The target was a GNAT family acetyltransferase from Geomicrobium.

Target sequence: MYDVVIIRDVKLQDLVSIINHKKQVLRENAAFMGRTLDEWKIDVSVETAWLRQHLQPGSCMFVAIYDGQVIGMLGFLRNERARYKHGGMMGMSIQEHFTGQGIGKKLLTEFLKWAEAEEGLEKVSLEVYASNKRAISLYDKFGFLEDARVEKLRKEADGSYVDDVHMSYFPKKLTVSNRQN

Starting minibinder sequence: MTEEERRFLEVMRKVFDEFMKENGLSGDFRDRIENDPSFATIIKVAFEIYLEGGDMQTAANNLRQYLKSQL

Predicted structure:
């Protein structure tokens, strides 16, 4: 069963499958938060531009493929401004049916391998809902450290609040240890 | 419009026609899809896939996948 999920670099041809994946994740989140899909619509032009950003040098995206379809993804967008280009923002999503099967670990493994090799990249940042304990635990195990917590960052349509946790990873870039000679 | 682009669009139109026939779809489906701005974007992306070393079949598959998602 686990051998049928493939992890690879994203391609432009994945666009429609990525849009379908995002719709499925949003559908799952809307049901969980008491929202309906009627409150938002996916704009294909916006999603296309967003995908293209990940294809630029310094950025990346990995996709998890099951039966020819994207069922998970991890994207990283490098910051563009000169004082911030040493870092970027990461995001990951996996369809609920496929959670708990090690796919997030596989995506992170591939991404952090890329991040360690990527010239000039010194900081990977992410935001995650404080309530998402499983994701936070996974990021912690991969060496992400909490930077900040933002209370009541978002107010959902049902009136509830969501806190955000900010975490960072610092690629080691072949750091030389002091050997006492 | 280039001759290559025009021939590409003719193939995409045939793919759309075949998809409709295979799925028993009416002109209402075509009207809904073609009046959605997303369709123009999907066609543009399919053409770029074709130009960037993808073959016509890969571009056609991209369109079919989109149409299937609209059922």
């Amino acid at each position: 069963m686990y051998d049928v999920v493939i992890i690879r670099d994203v391609k432009l041809q994945d666009l429609v499958s990525i849009i379908n994946h995002k719709k499925q994740v949003l559908r799952e989140n809307a049901a969980f938060m008491g929202r309906t899909l009627d409150e938002w619509k996916i704009d294909v032009s916006v999603e296309t531009a967003w995908l293209r950003q990940h294809l630029q040098p310094g950025s990346c995206m990995f996709v998890a493929i099951y039966d020819g379809q994207v069922i998970g993804m991890l994207g990283f967008l490098r910051n563009e401004r000169a004082r911030y280009k040493h870092g970027g923002m990461m995001g990951m999503s996996i369809q609920e049916h496929f959670t708990g099967q090690g796919i997030g670990k596989k995506l992170l493994t591939e991404f952090l391998k890329w991040a360690e090799a990527e010239e000039g990249l010194e900081k990977v940042s992410l935001e995650v809902y404080a309530s998402n304990k499983r994701a936070i635990s996974l990021y912690d195990k991969f060496g992400f450290l909490e930077d900040a917590r933002v209370e009541k960052l978002r107010k959902e349509a049902d009136g509830s609040y969501v806190d955000d946790v900010h975490m960072s990873y610092f690629p080691k870039k072949l750091t030389v240890s002091n050997r006492q000679n | 419009m280039t001759e290559e682009e025009r021939r590409f669009l003719e193939v995409m139109r045939k793919v759309f026609d075949e998809f409709m026939k295979e799925n028993g779809l009416s002109g209402d489906f075509r009207d809904r899809i073609e009046n959605d701005p997303s369709f123009a974007t999907i066609i543009k992306v399919a053409f770029e896939i074709y130009l960037e070393g993808g073959d016509m079949q890969t571009a056609a598959n991209n369109l079919r996948q989109y149409l299937k998602s609209q059922l």

Every structure and outcome described here came from a model's prediction, and none was measured in an experiment.

The first design changed Gln65 to Leu in helix 4 of the binder. The glutamine had rested against target Val16 and formed a hydrogen bond with target Gln69. With this edit, the design was predicted to rank above the start as a binder, and it became the baseline, the best design so far and the one on which further edits were made. Leu65 gave up the hydrogen bond but lay against target Val16, Ser17 and Gln69. Nonpolar coverage of this patch was probably worth more than an exposed hydrogen bond, for which water competes.

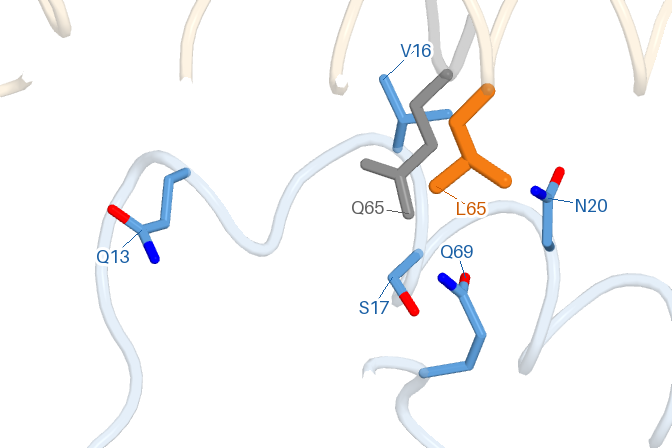
Gln65 to Leu is shown near target Gln13, Val16, Ser17, Asn20 and Gln69, with the old side chain gray, the new one orange and the target's residues blue. Here and below, any dashes link polar atoms that lie close in one sampled model; some don't hold up in repeat predictions, and the text doesn't count them.

The second design combined Ile42 to Ala and Ile49 to Tyr in helix 3 with Asn62 to Asp in helix 4. Binder Ile42 had touched target Val44, Ile49 had met target Leu12 and Gln13, and Asn62 had hydrogen bonded to the backbone of that Gln13. The predicted effect on binding was severely detrimental, and the edits were dropped. The model could not place the binder reliably. Lost packing, a crowded ring or a lost hydrogen bond donor could each have contributed.

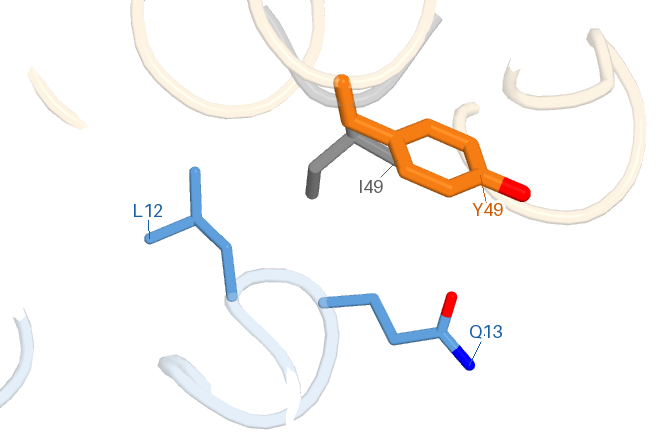
Ile49 to Tyr is overlaid on the earlier design's pose, beside target Leu12 and Gln13.

Next came Tyr66 to Glu in helix 4, where the tyrosine had leaned on target Val16. The prediction suggested far poorer binding to the target, so Tyr66 stayed. No dependable bound arrangement emerged, but a charged carboxylate was probably a poor substitute for an aromatic ring against a nonpolar valine.

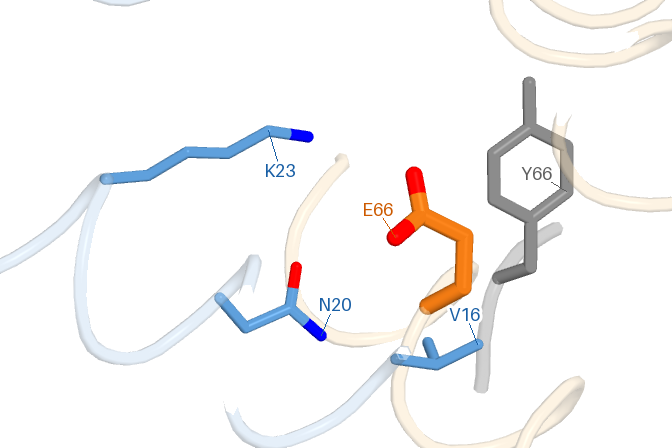
Tyr66 to Glu is shown with target Val16, Asn20 and Lys23.

The fourth design changed Glu48 to Leu in helix 3. The glutamate had formed a salt bridge with target Arg52. According to the model, the edit greatly weakened the interface, and the baseline stood. The binder's position became uncertain, plausibly because leucine could not supply the charge pairing that had helped to locate it.

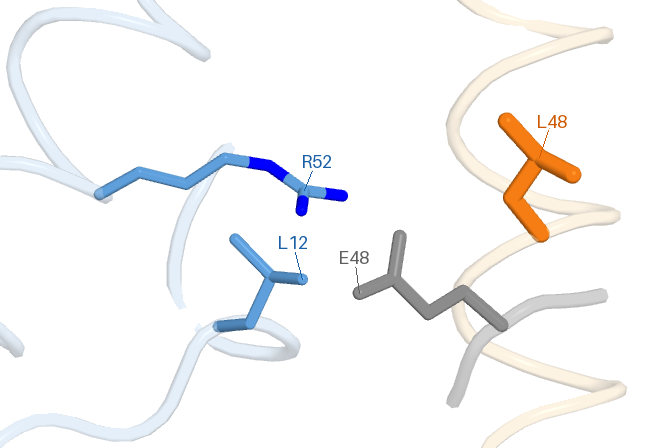
Glu48 to Leu is shown with target Leu12 and Arg52.

The fifth design changed Leu65 to Ile, at the position that covered target Val16, Ser17 and Gln69. It was predicted to bind more loosely than the baseline, and leucine was retained. Ile65 kept only the contact with Val16. Isoleucine branches closer to the backbone than leucine, so shape, and not hydrophobicity alone, appeared to matter here.

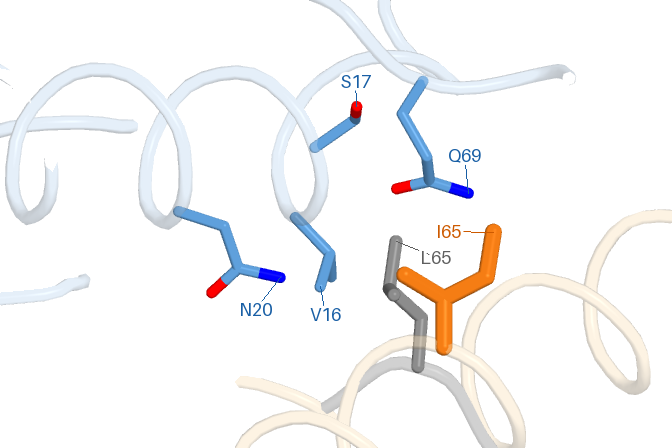
Leu65 to Ile is shown with target Val16, Ser17, Asn20 and Gln69.

The sixth design changed Glu48 to Asn, putting a neutral amide in place of the partner of target Arg52. The binder's predicted affinity fell steeply, and the edit was discarded. Again the model found no convincing way to seat the binder. Since a polar replacement fared badly just as a nonpolar one had, the position probably needed glutamate's negative charge, its reach, or both.

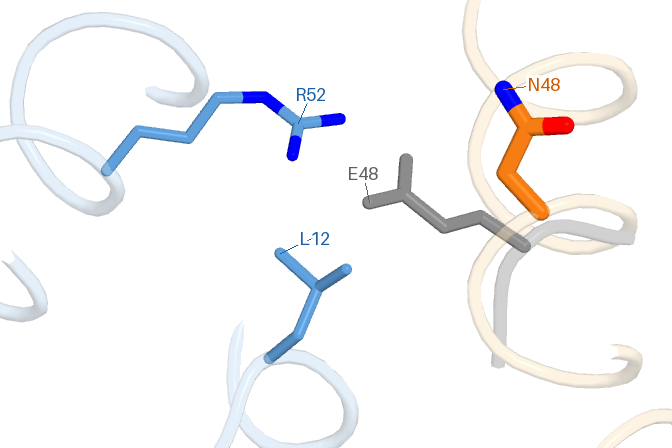
Glu48 to Asn is overlaid on the earlier design's pose, beside target Leu12 and Arg52.

The seventh design paired Val45 to Phe with Leu65 to Glu. Val45, in helix 3, had nestled against target Leu12 and Leu15, while Leu65 had covered target Val16, Ser17 and Gln69. With these edits, the binder was predicted to rank far below the baseline, and neither was kept. The modelled complex was too uncertain to read for contacts. The ring may have been too bulky beside the leucines, or the charge unwelcome beside Val16, but neither edit was tried alone.

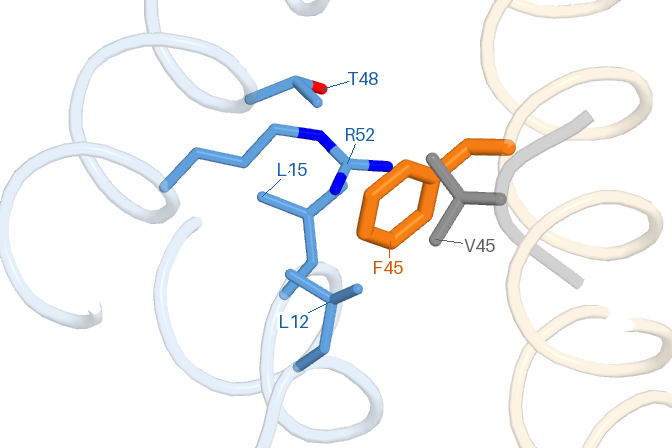
Val45 to Phe is shown with target Leu12, Leu15, Thr48 and Arg52.

The eighth design changed Ser38 to Asn and Thr41 to Val in helix 3. Both old residues had touched target Val44, and Thr41 had also hydrogen bonded to target Ser45. The computed effect on binding was strongly favorable, and both edits joined Leu65 in the baseline. Asn38 stayed against Val44 and added hydrogen bonds to the backbone of target Ile42, a loop residue, and of Val44. Val41, close to threonine in shape, lost the hydrogen bond but fitted against Val44 and Ser45. Backbone anchoring and nonpolar packing may both have helped, though their shares could not be separated.

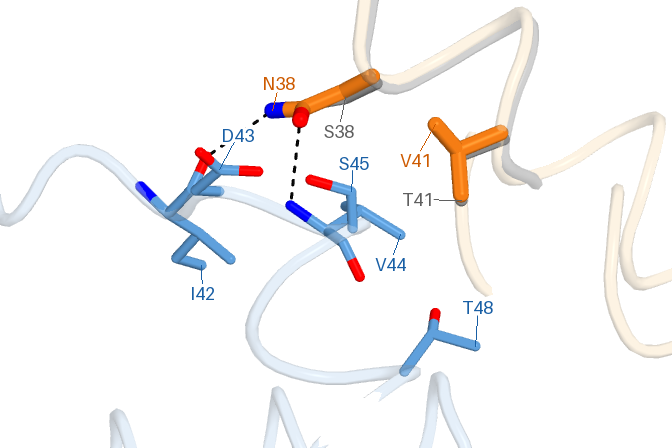
Thr41 to Val and Ser38 to Asn are shown with target Ile42, Asp43, Val44, Ser45 and Thr48.

The ninth design changed the binder's Val41 to Leu and Ile42 to Leu. Both had rested on target Val44, with Val41 also reaching target Ser45. The calculation pointed to much poorer binding, so the baseline was unchanged. Leu41 lost Ser45, and Leu42 only grazed target Val16 and Val44. Farther away, binder Val45 lost target Leu12 and binder Tyr66 lost target Val16. The differently branched side chains may have shifted the whole binder, showing how a conservative edit can be felt across an interface.

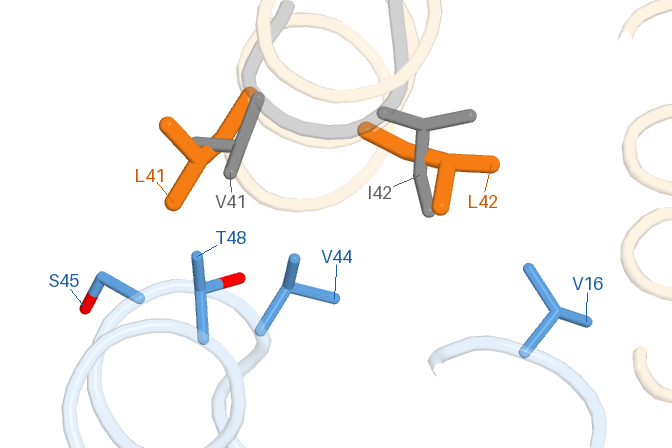
Val41 to Leu and Ile42 to Leu are shown with target Val16, Val44, Ser45 and Thr48.

The tenth design combined Asn38 to Tyr with Thr58 to Gln. Asn38 had bonded to the backbone of target Ile42 and Val44, and Thr58, in helix 4, had lain near target Gln13. The model indicated a much weaker interface, and both edits were set aside. It offered no trustworthy placement of the binder. Losing the asparagine's hydrogen bonds was a plausible cause, although Gln58 could also have played a part.

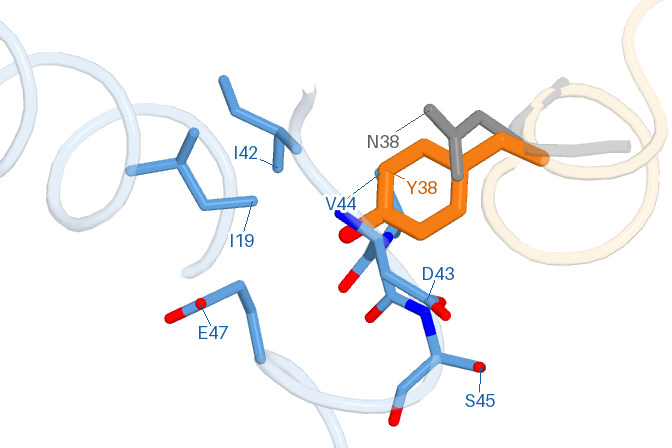
Asn38 to Tyr is overlaid on the earlier design's pose, beside target Ile19, Ile42, Asp43, Val44, Ser45 and Glu47.

The eleventh design changed binder Ile42 to Val and Glu48 to Met, altering a contact with target Val44 and the salt bridge to target Arg52. It was flagged in the prediction as far looser than the baseline and went no further. The bound geometry was unresolved. The result agreed with the earlier replacements of Glu48, though a cost from shortening Ile42 could not be excluded.

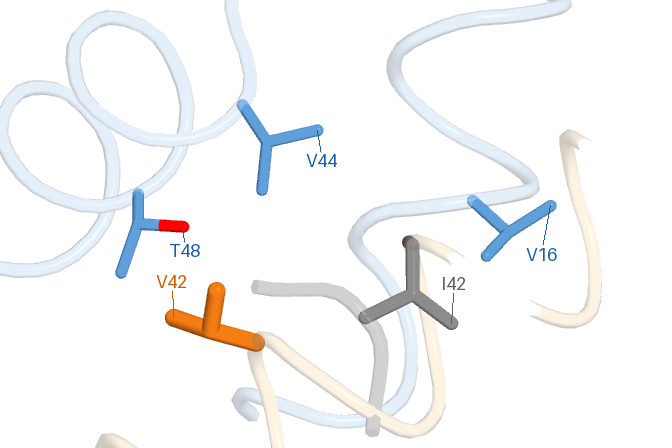
Ile42 to Val is shown with target Val16, Val44 and Thr48.

The twelfth design changed Leu65 to Ala and Tyr66 to Glu. Both residues had covered target Val16, and Leu65 had also met target Ser17 and Gln69. The expected affinity dropped sharply, leaving the baseline in place. The model settled on no clear complex. Tyr66 to Glu had been very damaging on its own, so this design revealed little about the alanine.

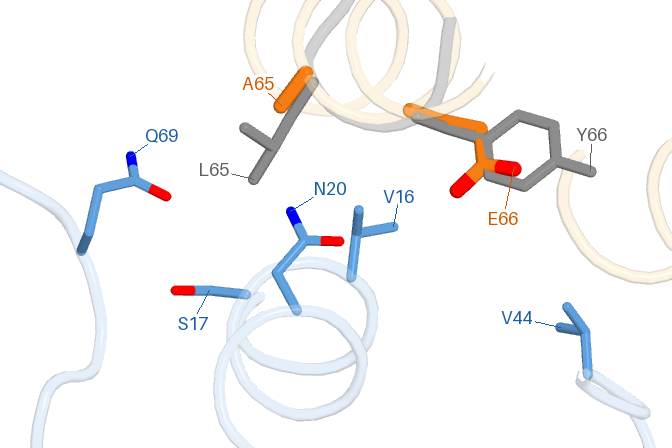
Leu65 to Ala and Tyr66 to Glu are overlaid on the earlier design's pose, beside target Val16, Ser17, Asn20, Val44 and Gln69.

The thirteenth design changed Ile49 to Val and Leu51 to Gln in helix 3. Ile49 had touched target Leu12 and Gln13, whereas Leu51 had made no lasting contact with the target. With these edits, the binder was predicted to rank above the baseline, and both were carried forward. Val49 kept the same partners, Gln51 remained off the interface, and binder Thr58 no longer sat firmly against target Gln13. These contacts did not explain the gain.

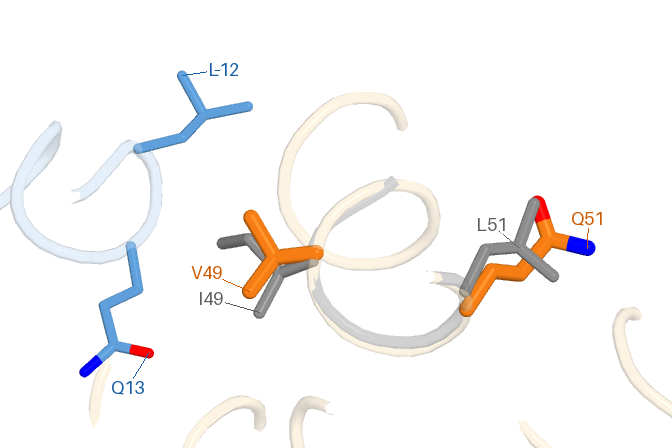
Ile49 to Val and Leu51 to Gln are shown with target Leu12 and Gln13.

The fourteenth design changed Lys21 to Ala in helix 1, Gly53 to Thr in helix 3 and Thr58 to Ile in helix 4. Lys21 and Gly53 had no consistent partner on the target, and Thr58 only brushed target Gln13. The modelled effect on binding was favorable, and all three edits entered the baseline. Ile58 pressed against Gln13, Thr53 touched it lightly, and Ala21 stayed out of contact. Better enclosure of that glutamine was a reasonable explanation, but no single edit could be credited.

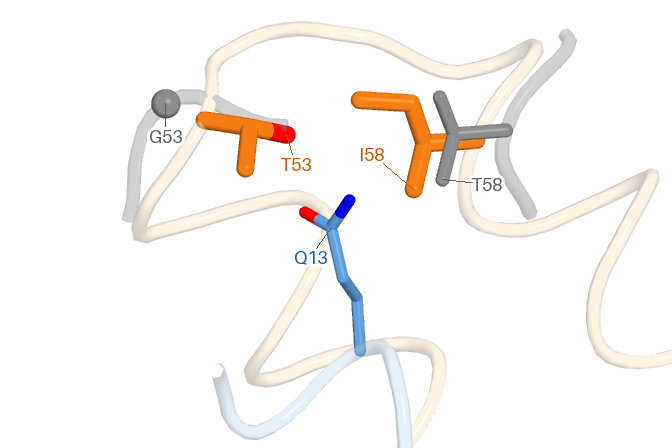
Thr58 to Ile and Gly53 to Thr are shown with target Gln13.

The fifteenth design changed Ser69 to Asp and Gln70 to Asp in helix 4. Ser69 had skimmed target Asn20 and Lys23, and Gln70 had just reached that lysine. The prediction suggested essentially unchanged binding, so the baseline was kept. Asp69 lay against Lys23 and formed a salt bridge with it, while Asp70 made no lasting contact. The cost of pulling water away from the charges may have offset their attraction at this edge of the interface.

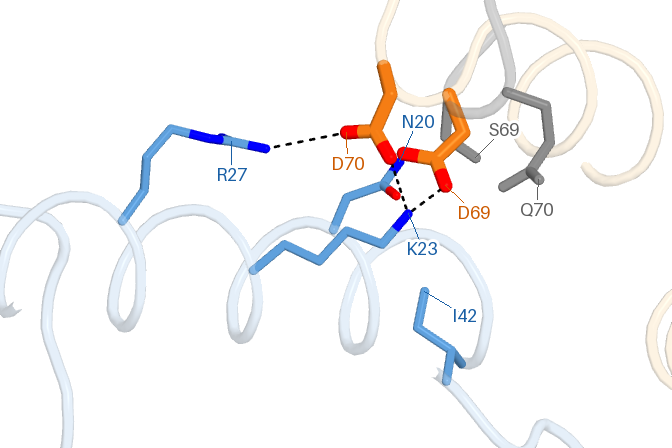
Ser69 to Asp and Gln70 to Asp are shown with target Asn20, Lys23, Arg27 and Ile42.

The best design overall was the fourteenth, which differed from the start by Ala21, Asn38, Val41, Val49, Gln51, Thr53, Ile58 and Leu65. It was predicted to bind far better than the start, with a confidently modelled interface.

Final sequence: MTEEERRFLEVMRKVFDEFMAENGLSGDFRDRIENDPNFAVIIKVAFEVYQETGDMQIAANNLRLYLKSQL

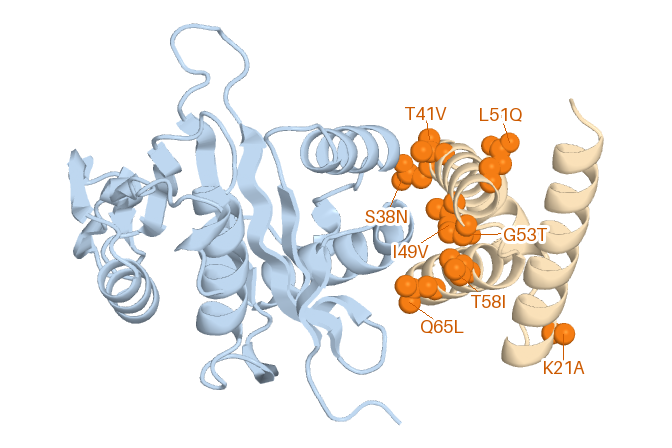
The whole final complex is shown with the target pale blue, the binder pale orange and the side chains that differ from the start as orange spheres.

For this target, the predictions favored closely fitted nonpolar side chains on helices 3 and 4. Binder Val41 and Ile42 covered target Val44, Val45 met target Leu12 and Leu15, Val49 and Ile58 lay against target Gln13, and Leu65 and aromatic Tyr66 shared target Val16. Polar anchors accompanied this packing: the amides of binder Asn38 and Asn62 bonded to the target's backbone, and Glu48 paired with target Arg52 while also resting on target Leu12.

The predictions argued most directly against replacing Glu48 with a neutral residue, putting glutamate at binder position 66, or exchanging Leu65 for isoleucine. They also disfavored leucines at 41 and 42 together. Large aromatics at 38, 45 and 49 appeared only in poorly ranked combinations, so they remained suspect without being individually to blame, and added acids near target Lys23 brought no predicted gain.